# Antibody Fv variants against 4-oxalocrotonate tautomerase

The target is 4-oxalocrotonate tautomerase from Spirochaetales.

Target sequence: MPHITVQMFPGRNDEIKKNLAEKLAKVASEELGRGIEHFSVSVEDIPQDEWKERVFNKIVDPDNKNIFVKPGYTM

Starting Fv, numbered sequentially along each chain: VH: EVKLVESGGDLVKPGGSLKLSCAASGFTSDIARFSWVRQTPDKRLEWVATIGSLTGKKYYPDSVKGRFTISRDNAKNTLYLQIDSLKSEDTAIYFCARHELRNEREYWGQGTSVTVSS VL: DIVMTQSPATLSVTPGDRVSLSCRASQTIGDGLHWYQQKSHESPRLLIKFASTLMSGIPSRFSGSGSGSDFTLSINSVEPEDVGVYYCQNVQKFPLTFGGGTKLEIK

Here is the predicted structure of the unmutated complex.
Amino acid sequence: MPHITVQMFPGRNDEIKKNLAEKLAKVASEELGRGIEHFSVSVEDIPQDEWKERVFNKIVDPDNKNIFVKPGYTM
Amino acid sequence: EVKLVESGGDLVKPGGSLKLSCAASGFTSDIARFSWVRQTPDKRLEWVATIGSLTGKKYYPDSVKGRFTISRDNAKNTLYLQIDSLKSEDTAIYFCARHELRNEREYWGQGTSVTVSS
Amino acid sequence: DIVMTQSPATLSVTPGDRVSLSCRASQTIGDGLHWYQQKSHESPRLLIKFASTLMSGIPSRFSGSGSGSDFTLSINSVEPEDVGVYYCQNVQKFPLTFGGGTKLEIK
């Protein structure tokens, strides 16, 4: 029952978020070889001034072994 | 009605090539995995290729990698397996299989026979 | 590669018997195992997906159990039409290897 959480800056409307979420679920279903019904996707807006503390510091933390695709940017 | 029909199996000499086809009809799903599975004369089953409908990513076991190429033609609703540098151990019945990712149903054709003999 | 080992190679039974077919994976595959039945002159038929989920249209006498590396297909009362070869397949990790099969026959 995989769940995908997308965190992004605010400003995109629900239609864009839904289209992104649907594509992410399809890619996951194909890659894992399990039916689309097992996947869920949520989209969370994170204020830009909270991004470093709530997101960035966690994804660049060397102790975080769960980051399989690293950011190409710094803050 | 959903149907998968393989074709292109033949008697060939070692070192030769074949292209197998799997014609699909009655499918409406936008996401699936497509596979070729062969059954050797001793009745063992061996997975030999998979391609994803959305990404087109291809997977092979080491035993056939570099010799076998799976592909699709979406417009013709047809799956292919190109088999090069044929060896006697490639003698088998080749099935196509389709795993629908909208409902997790799996469909198999009846197979096409490949014989590799000197 | 994950090696799938099935036992026994042949199982001879009387109608009405309860039988269990074993499949062992050389590495853990979670619940990523399918069970197939192949009758004479037919293509394989998916019986059980993901170790324990019975496919629509398959009789309830069939069941699957196990996870990780040890899996069992059970038939709680064998019927004559169950004659055939049963295969397990790793569907968790490429390559998607099959077991060698268990032939079920009636005495």

All structures and binding outcomes here come from computation, not from experiment.

## Heavy-chain Leu54Trp and Arg102Leu

The predicted affinity conferred by heavy-chain Leu54Trp and Arg102Leu trails that of the baseline, the starting Fv. Leu54 rests against target Lys26 and Val27, and its backbone hydrogen-bonds to target Glu30. Arg102 sits near the like charge of Lys26. The variant cannot be placed reliably, so its contacts are unknown. Tryptophan may be too bulky for this helix surface, outweighing any relief from removing the charge.

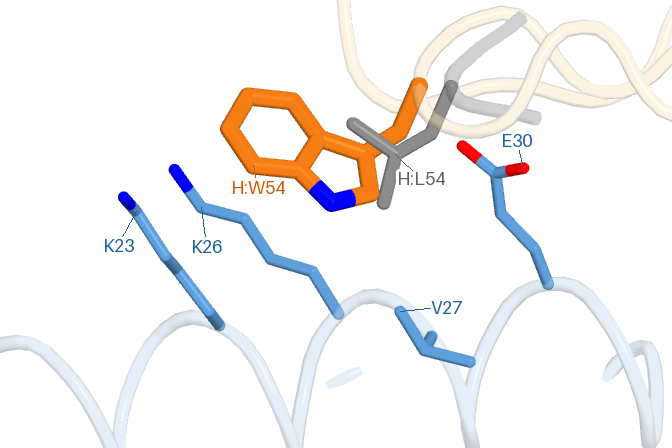
Heavy-chain Leu54Trp, old side chain gray and new orange, with target Lys23, Lys26, Val27 and Glu30 in blue. Here and below, any dashes link polar atoms that lie close in one sampled model; some don't hold up in repeat predictions, and the text doesn't count them.

## Heavy-chain Asp30Tyr and light-chain Asp31Leu

Heavy-chain Asp30Tyr with light-chain Asp31Leu greatly weakens predicted binding. The aspartates form salt bridges with target Lys26 and Arg34, respectively. The variant's position is uncertain, but neither replacement is charged, so losing one or both ion pairs is a likely cause.

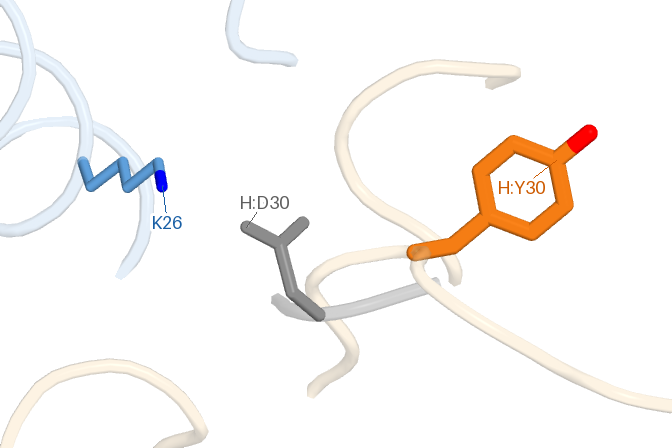
Heavy-chain Asp30Tyr and target Lys26, with the variant laid onto the baseline's pose.

## Heavy-chain Ile31Arg and Leu54Gly

By the model's reckoning, the heavy-chain Ile31Arg and Leu54Gly variant is a far weaker binder than the baseline. Ile31 lies against target Lys26 and Ile36, so both original residues give Lys26 a nonpolar neighbor. No dependable complex emerges for the variant. Arginine may repel the lysine, while glycine removes the leucine side chain and may loosen its loop.

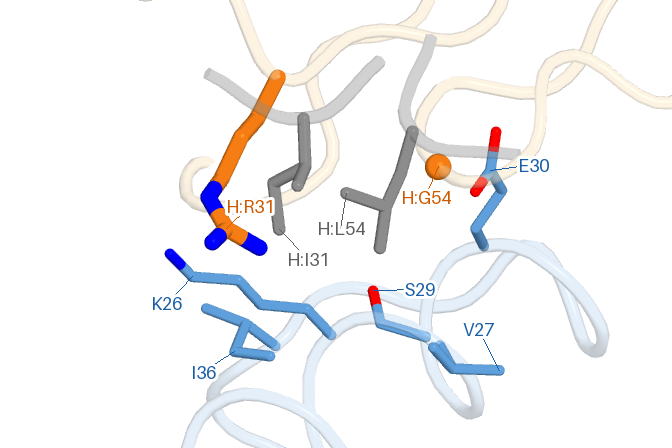
Heavy-chain Ile31Arg and Leu54Gly laid onto the baseline's pose, with target Lys26, Val27, Ser29, Glu30 and Ile36.

## Heavy-chain Asn103Pro and light-chain Met55Glu

For predicted binding, heavy-chain Asn103Pro with light-chain Met55Glu is about neutral. Neither position engages the target consistently before or after, which may explain the tolerance. Heavy-chain Arg33, Ser53 and Leu54 gain contacts with target Glu30 to no clear benefit, and the baseline stays.

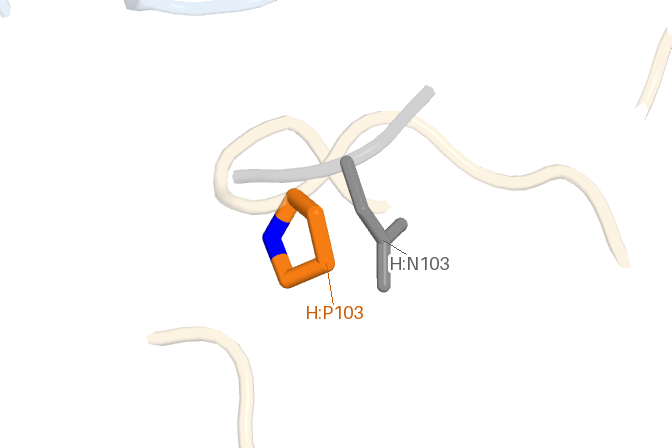
Heavy-chain Asn103Pro, with no target residue near enough to draw.

## Heavy-chain Ser53Gln

With heavy-chain Ser53Gln, the modelled hold on the target tightens. Both residues hydrogen-bond to target Glu30 through their backbone. The gains lie next door in CDR-H1, where heavy-chain Ile31 now meets Glu30 and the Ala32 backbone bonds to it. Glutamine may therefore act indirectly, by settling the loops around the glutamate. This variant becomes the baseline.

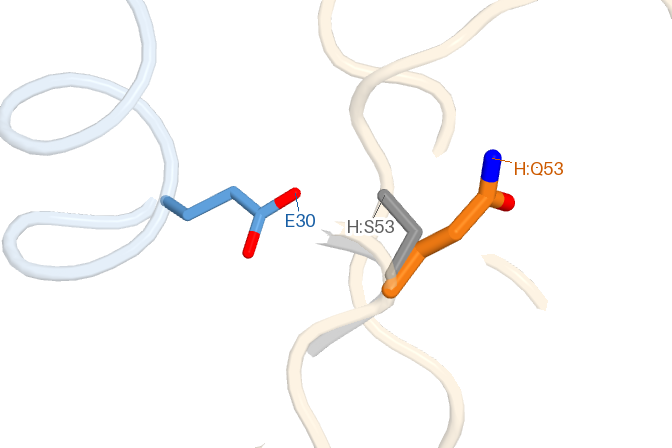
Heavy-chain Ser53Gln with target Glu30.

## Heavy-chain Tyr59Arg and His99Gln

The computed affinity conferred by heavy-chain Tyr59Arg and His99Gln roughly equals that of the baseline. Position 59 trades a hydrogen bond with target Glu31 for a salt bridge. Gln99 bonds to the backbone of target Gly33, which histidine only grazes. These polar contacts may just repay the cost of shedding water. Neither substitution is kept.

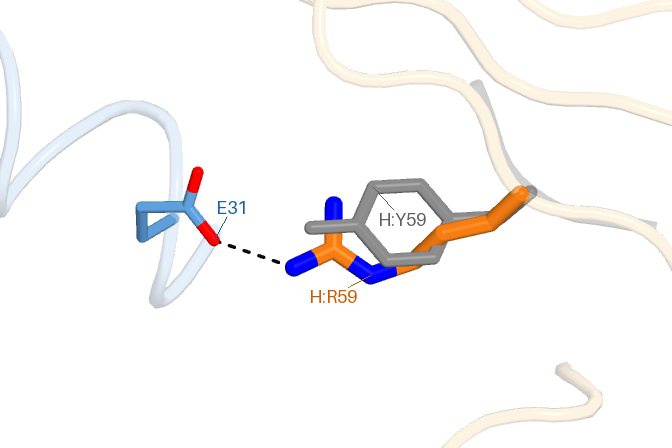
Heavy-chain Tyr59Arg with target Glu31.

## Heavy-chain Leu54Val and Arg102Gly

Heavy-chain Leu54Val with Arg102Gly weakens predicted binding. Valine keeps the backbone bond to target Glu30 but leans on that residue instead of Lys26. Gly102 removes the charge near Lys26 and only brushes target Ile36. Heavy-chain Ile31 and Ala32 also lose their Glu30 contacts. Valine's shorter reach or a more flexible CDR-H3 could be responsible.

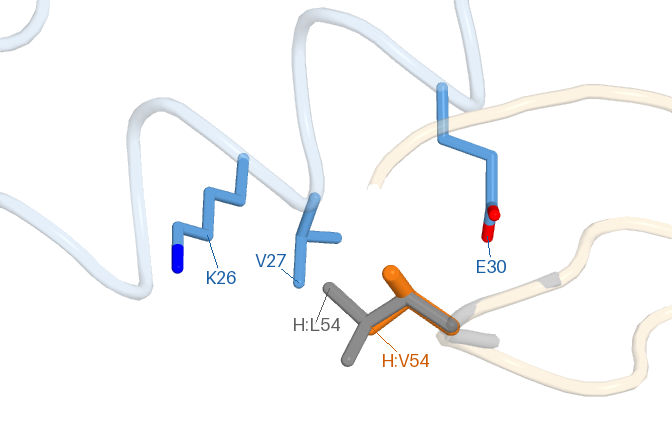
Heavy-chain Leu54Val with target Lys26, Val27 and Glu30.

## Heavy-chain Gln53Lys

By the model's reckoning, the heavy-chain Gln53Lys variant is about as good a binder as the baseline. The backbone bond to target Glu30 persists, and lysine adds no salt bridge. Heavy-chain Ile31 and Ala32 lose their Glu30 contacts here too, which suggests those contacts alone do not explain glutamine's earlier benefit. The baseline keeps Gln53.

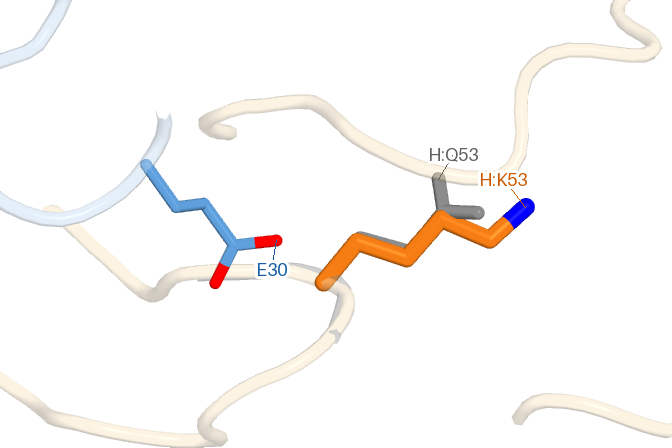
Heavy-chain Gln53Lys with target Glu30.

## Heavy-chain Thr55His

With heavy-chain Thr55His, the predicted hold on the target loosens sharply. Threonine fits against target Glu30 and hydrogen-bonds to it through both backbone and side chain. The variant has no trustworthy binding geometry. The larger ring probably cannot reproduce the hydroxyl's bond and may crowd the glutamate.

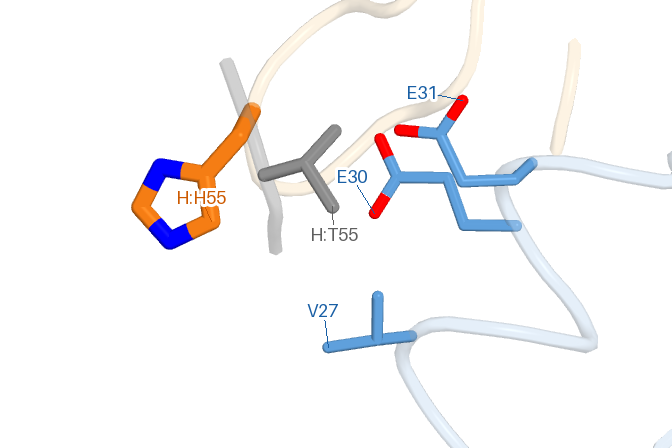
Heavy-chain Thr55His with target Val27, Glu30 and Glu31.

## Heavy-chain Gly52Leu and Gln53Lys

For computed binding, heavy-chain Gly52Leu with Gln53Lys is beneficial. Leucine presses against target Glu30, which glycine hardly reaches, and heavy-chain Lys57 regains a salt bridge with target Glu31 seen in the starting Fv. Position 53 gives up its backbone bond to Glu30, and heavy-chain Thr55 loses its side-chain bond and packing there. Since Gln53Lys alone is neutral, leucine probably supplies the gain by filling space beside the helix. Both substitutions enter the baseline.

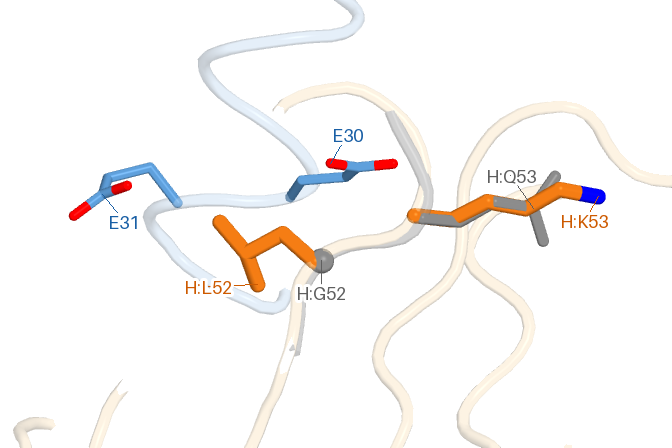
Heavy-chain Gly52Leu and Gln53Lys with target Glu30 and Glu31.

## Heavy-chain Leu52Arg and Tyr59Gly

The predicted affinity conferred by heavy-chain Leu52Arg and Tyr59Gly trails that of the baseline. Arginine still lies against target Glu30 and adds a salt bridge with Glu31, but glycine forfeits tyrosine's hydrogen bond to Glu31. The new ion pair may not make up for the missing tyrosine, or arginine may itself fit less well.

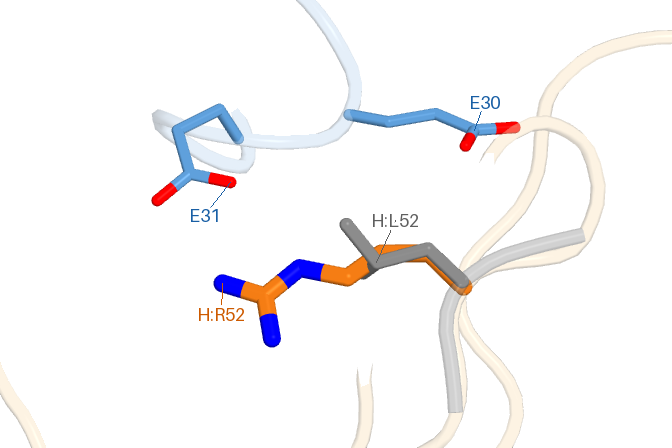
Heavy-chain Leu52Arg with target Glu30 and Glu31.

## Heavy-chain Arg33Val and light-chain Asp31Gly

Heavy-chain Arg33Val with light-chain Asp31Gly severely weakens modelled binding. Arg33 hydrogen-bonds to the backbone of target Glu30 and Glu31, near the helix end, and covers Gly33. Light-chain Asp31 pairs with target Arg34. The variant's placement is unresolved, but neither new residue can supply those polar interactions, so either loss could matter.

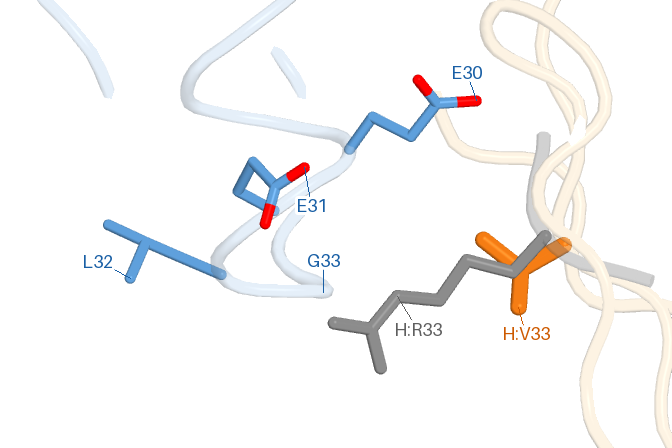
Heavy-chain Arg33Val with target Glu30, Glu31, Leu32 and Gly33.

## Heavy-chain Leu54Lys

By the model's reckoning, the heavy-chain Leu54Lys variant is a much weaker binder than the baseline. The backbone bond to target Glu30 survives, but the packing against target Lys26 disappears. This single substitution ties the loss to position 54, where a positive charge is probably a poor replacement for a nonpolar surface beside Lys26.

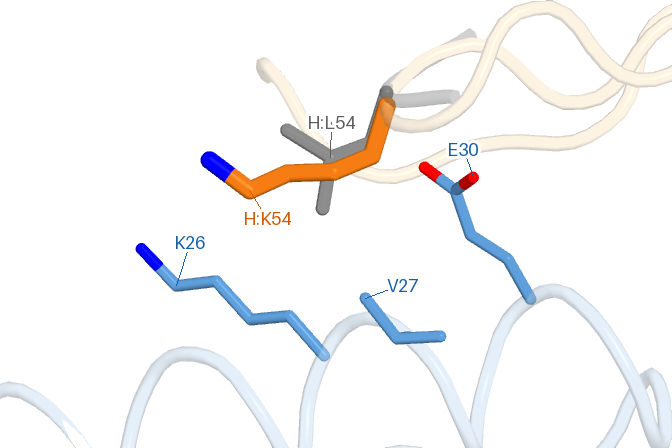
Heavy-chain Leu54Lys with target Lys26, Val27 and Glu30.

## Heavy-chain His99Phe and light-chain Lys93Gln

For predicted binding, heavy-chain His99Phe with light-chain Lys93Gln is beneficial. Either ring at position 99 only skims target Gly33, and position 93 has no lasting target contact in either form. Heavy-chain Leu101 newly meets target Ser29, perhaps through a shift in CDR-H3, but the contacts do not show which substitution helps. Both are carried forward.

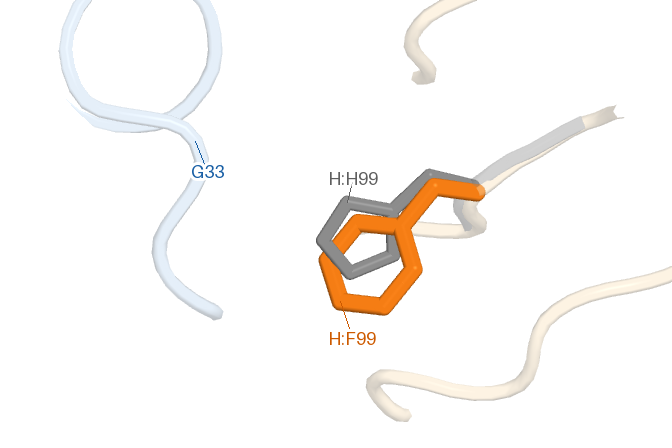
Heavy-chain His99Phe with target Gly33.

## Heavy-chain Leu52Pro and Tyr59Phe

With heavy-chain Leu52Pro and Tyr59Phe, the computed hold on the target loosens. Proline still sits against target Glu30, but phenylalanine lacks the hydroxyl that bonds to Glu31. Heavy-chain Thr55 recovers a hydrogen bond to Glu30, while Leu101 leaves target Ser29. The missing hydroxyl or proline's constraint on the backbone could explain the decline.

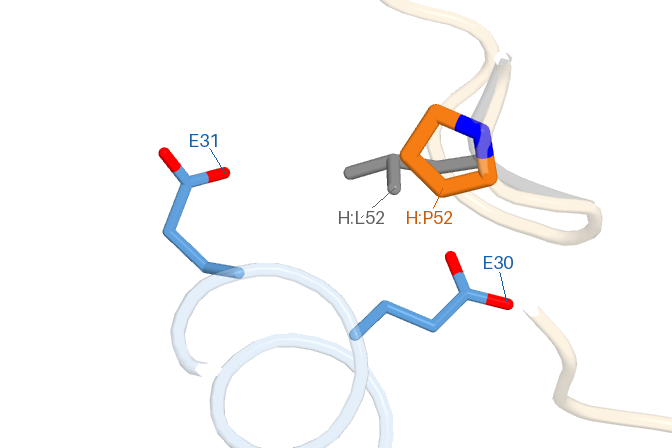
Heavy-chain Leu52Pro with target Glu30 and Glu31.

## The resulting design

The best design carries heavy-chain Gly52Leu, Ser53Lys (by way of glutamine) and His99Phe, plus light-chain Lys93Gln. Its interface is modelled with confidence, and it is predicted to bind far better than the starting Fv.

Final sequence: VH: EVKLVESGGDLVKPGGSLKLSCAASGFTSDIARFSWVRQTPDKRLEWVATILKLTGKKYYPDSVKGRFTISRDNAKNTLYLQIDSLKSEDTAIYFCARFELRNEREYWGQGTSVTVSS VL: DIVMTQSPATLSVTPGDRVSLSCRASQTIGDGLHWYQQKSHESPRLLIKFASTLMSGIPSRFSGSGSGSDFTLSINSVEPEDVGVYYCQNVQQFPLTFGGGTKLEIK

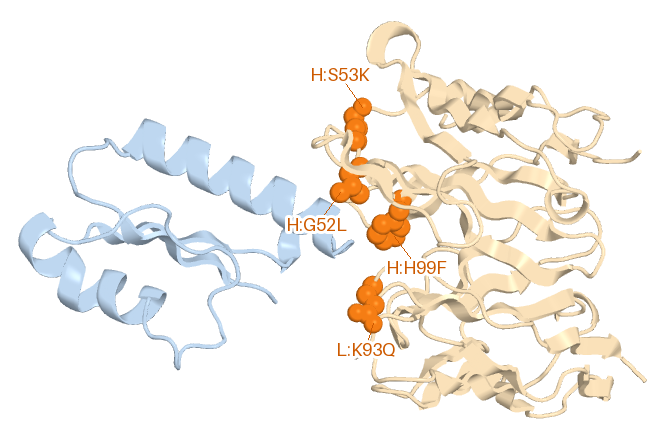
The final complex, target pale blue and binder pale orange, with side chains that differ from the start as orange spheres.

## What this target wants from a binder

The predictions favor a binder that surrounds target Glu30. Heavy-chain Ala32, Leu54 and Thr55 offer it backbone hydrogen bonds, while the aliphatic side chains of Ile31, Leu52 and Leu101 enclose it. Beside target Lys26, they favor acidic heavy-chain Asp30 with nonpolar Ile31 and Leu54. Target Glu31 takes a positive charge from heavy-chain Lys57 and a hydrogen bond from Tyr59, while heavy-chain Arg33 binds the nearby target backbone.

Along the adjoining loop, target Arg34 is held by the charge of light-chain Asp31, the ring of Phe50 and the amide of Gln92. Heavy-chain Leu101 pairs backbones with target Ile36, and heavy-chain Glu104 bonds to target Gly35 and His38.

The clearest things to avoid are lysine at heavy-chain position 54 and histidine at 55. Paired substitutions also argue, less directly, against resizing heavy-chain Leu54, leaving position 59 without a hydrogen-bond donor, or removing heavy-chain Asp30, heavy-chain Arg33 or light-chain Asp31. Overall, the predictions favor close packing around Glu30 with the existing charge pairs intact over extra salt bridges to Glu31.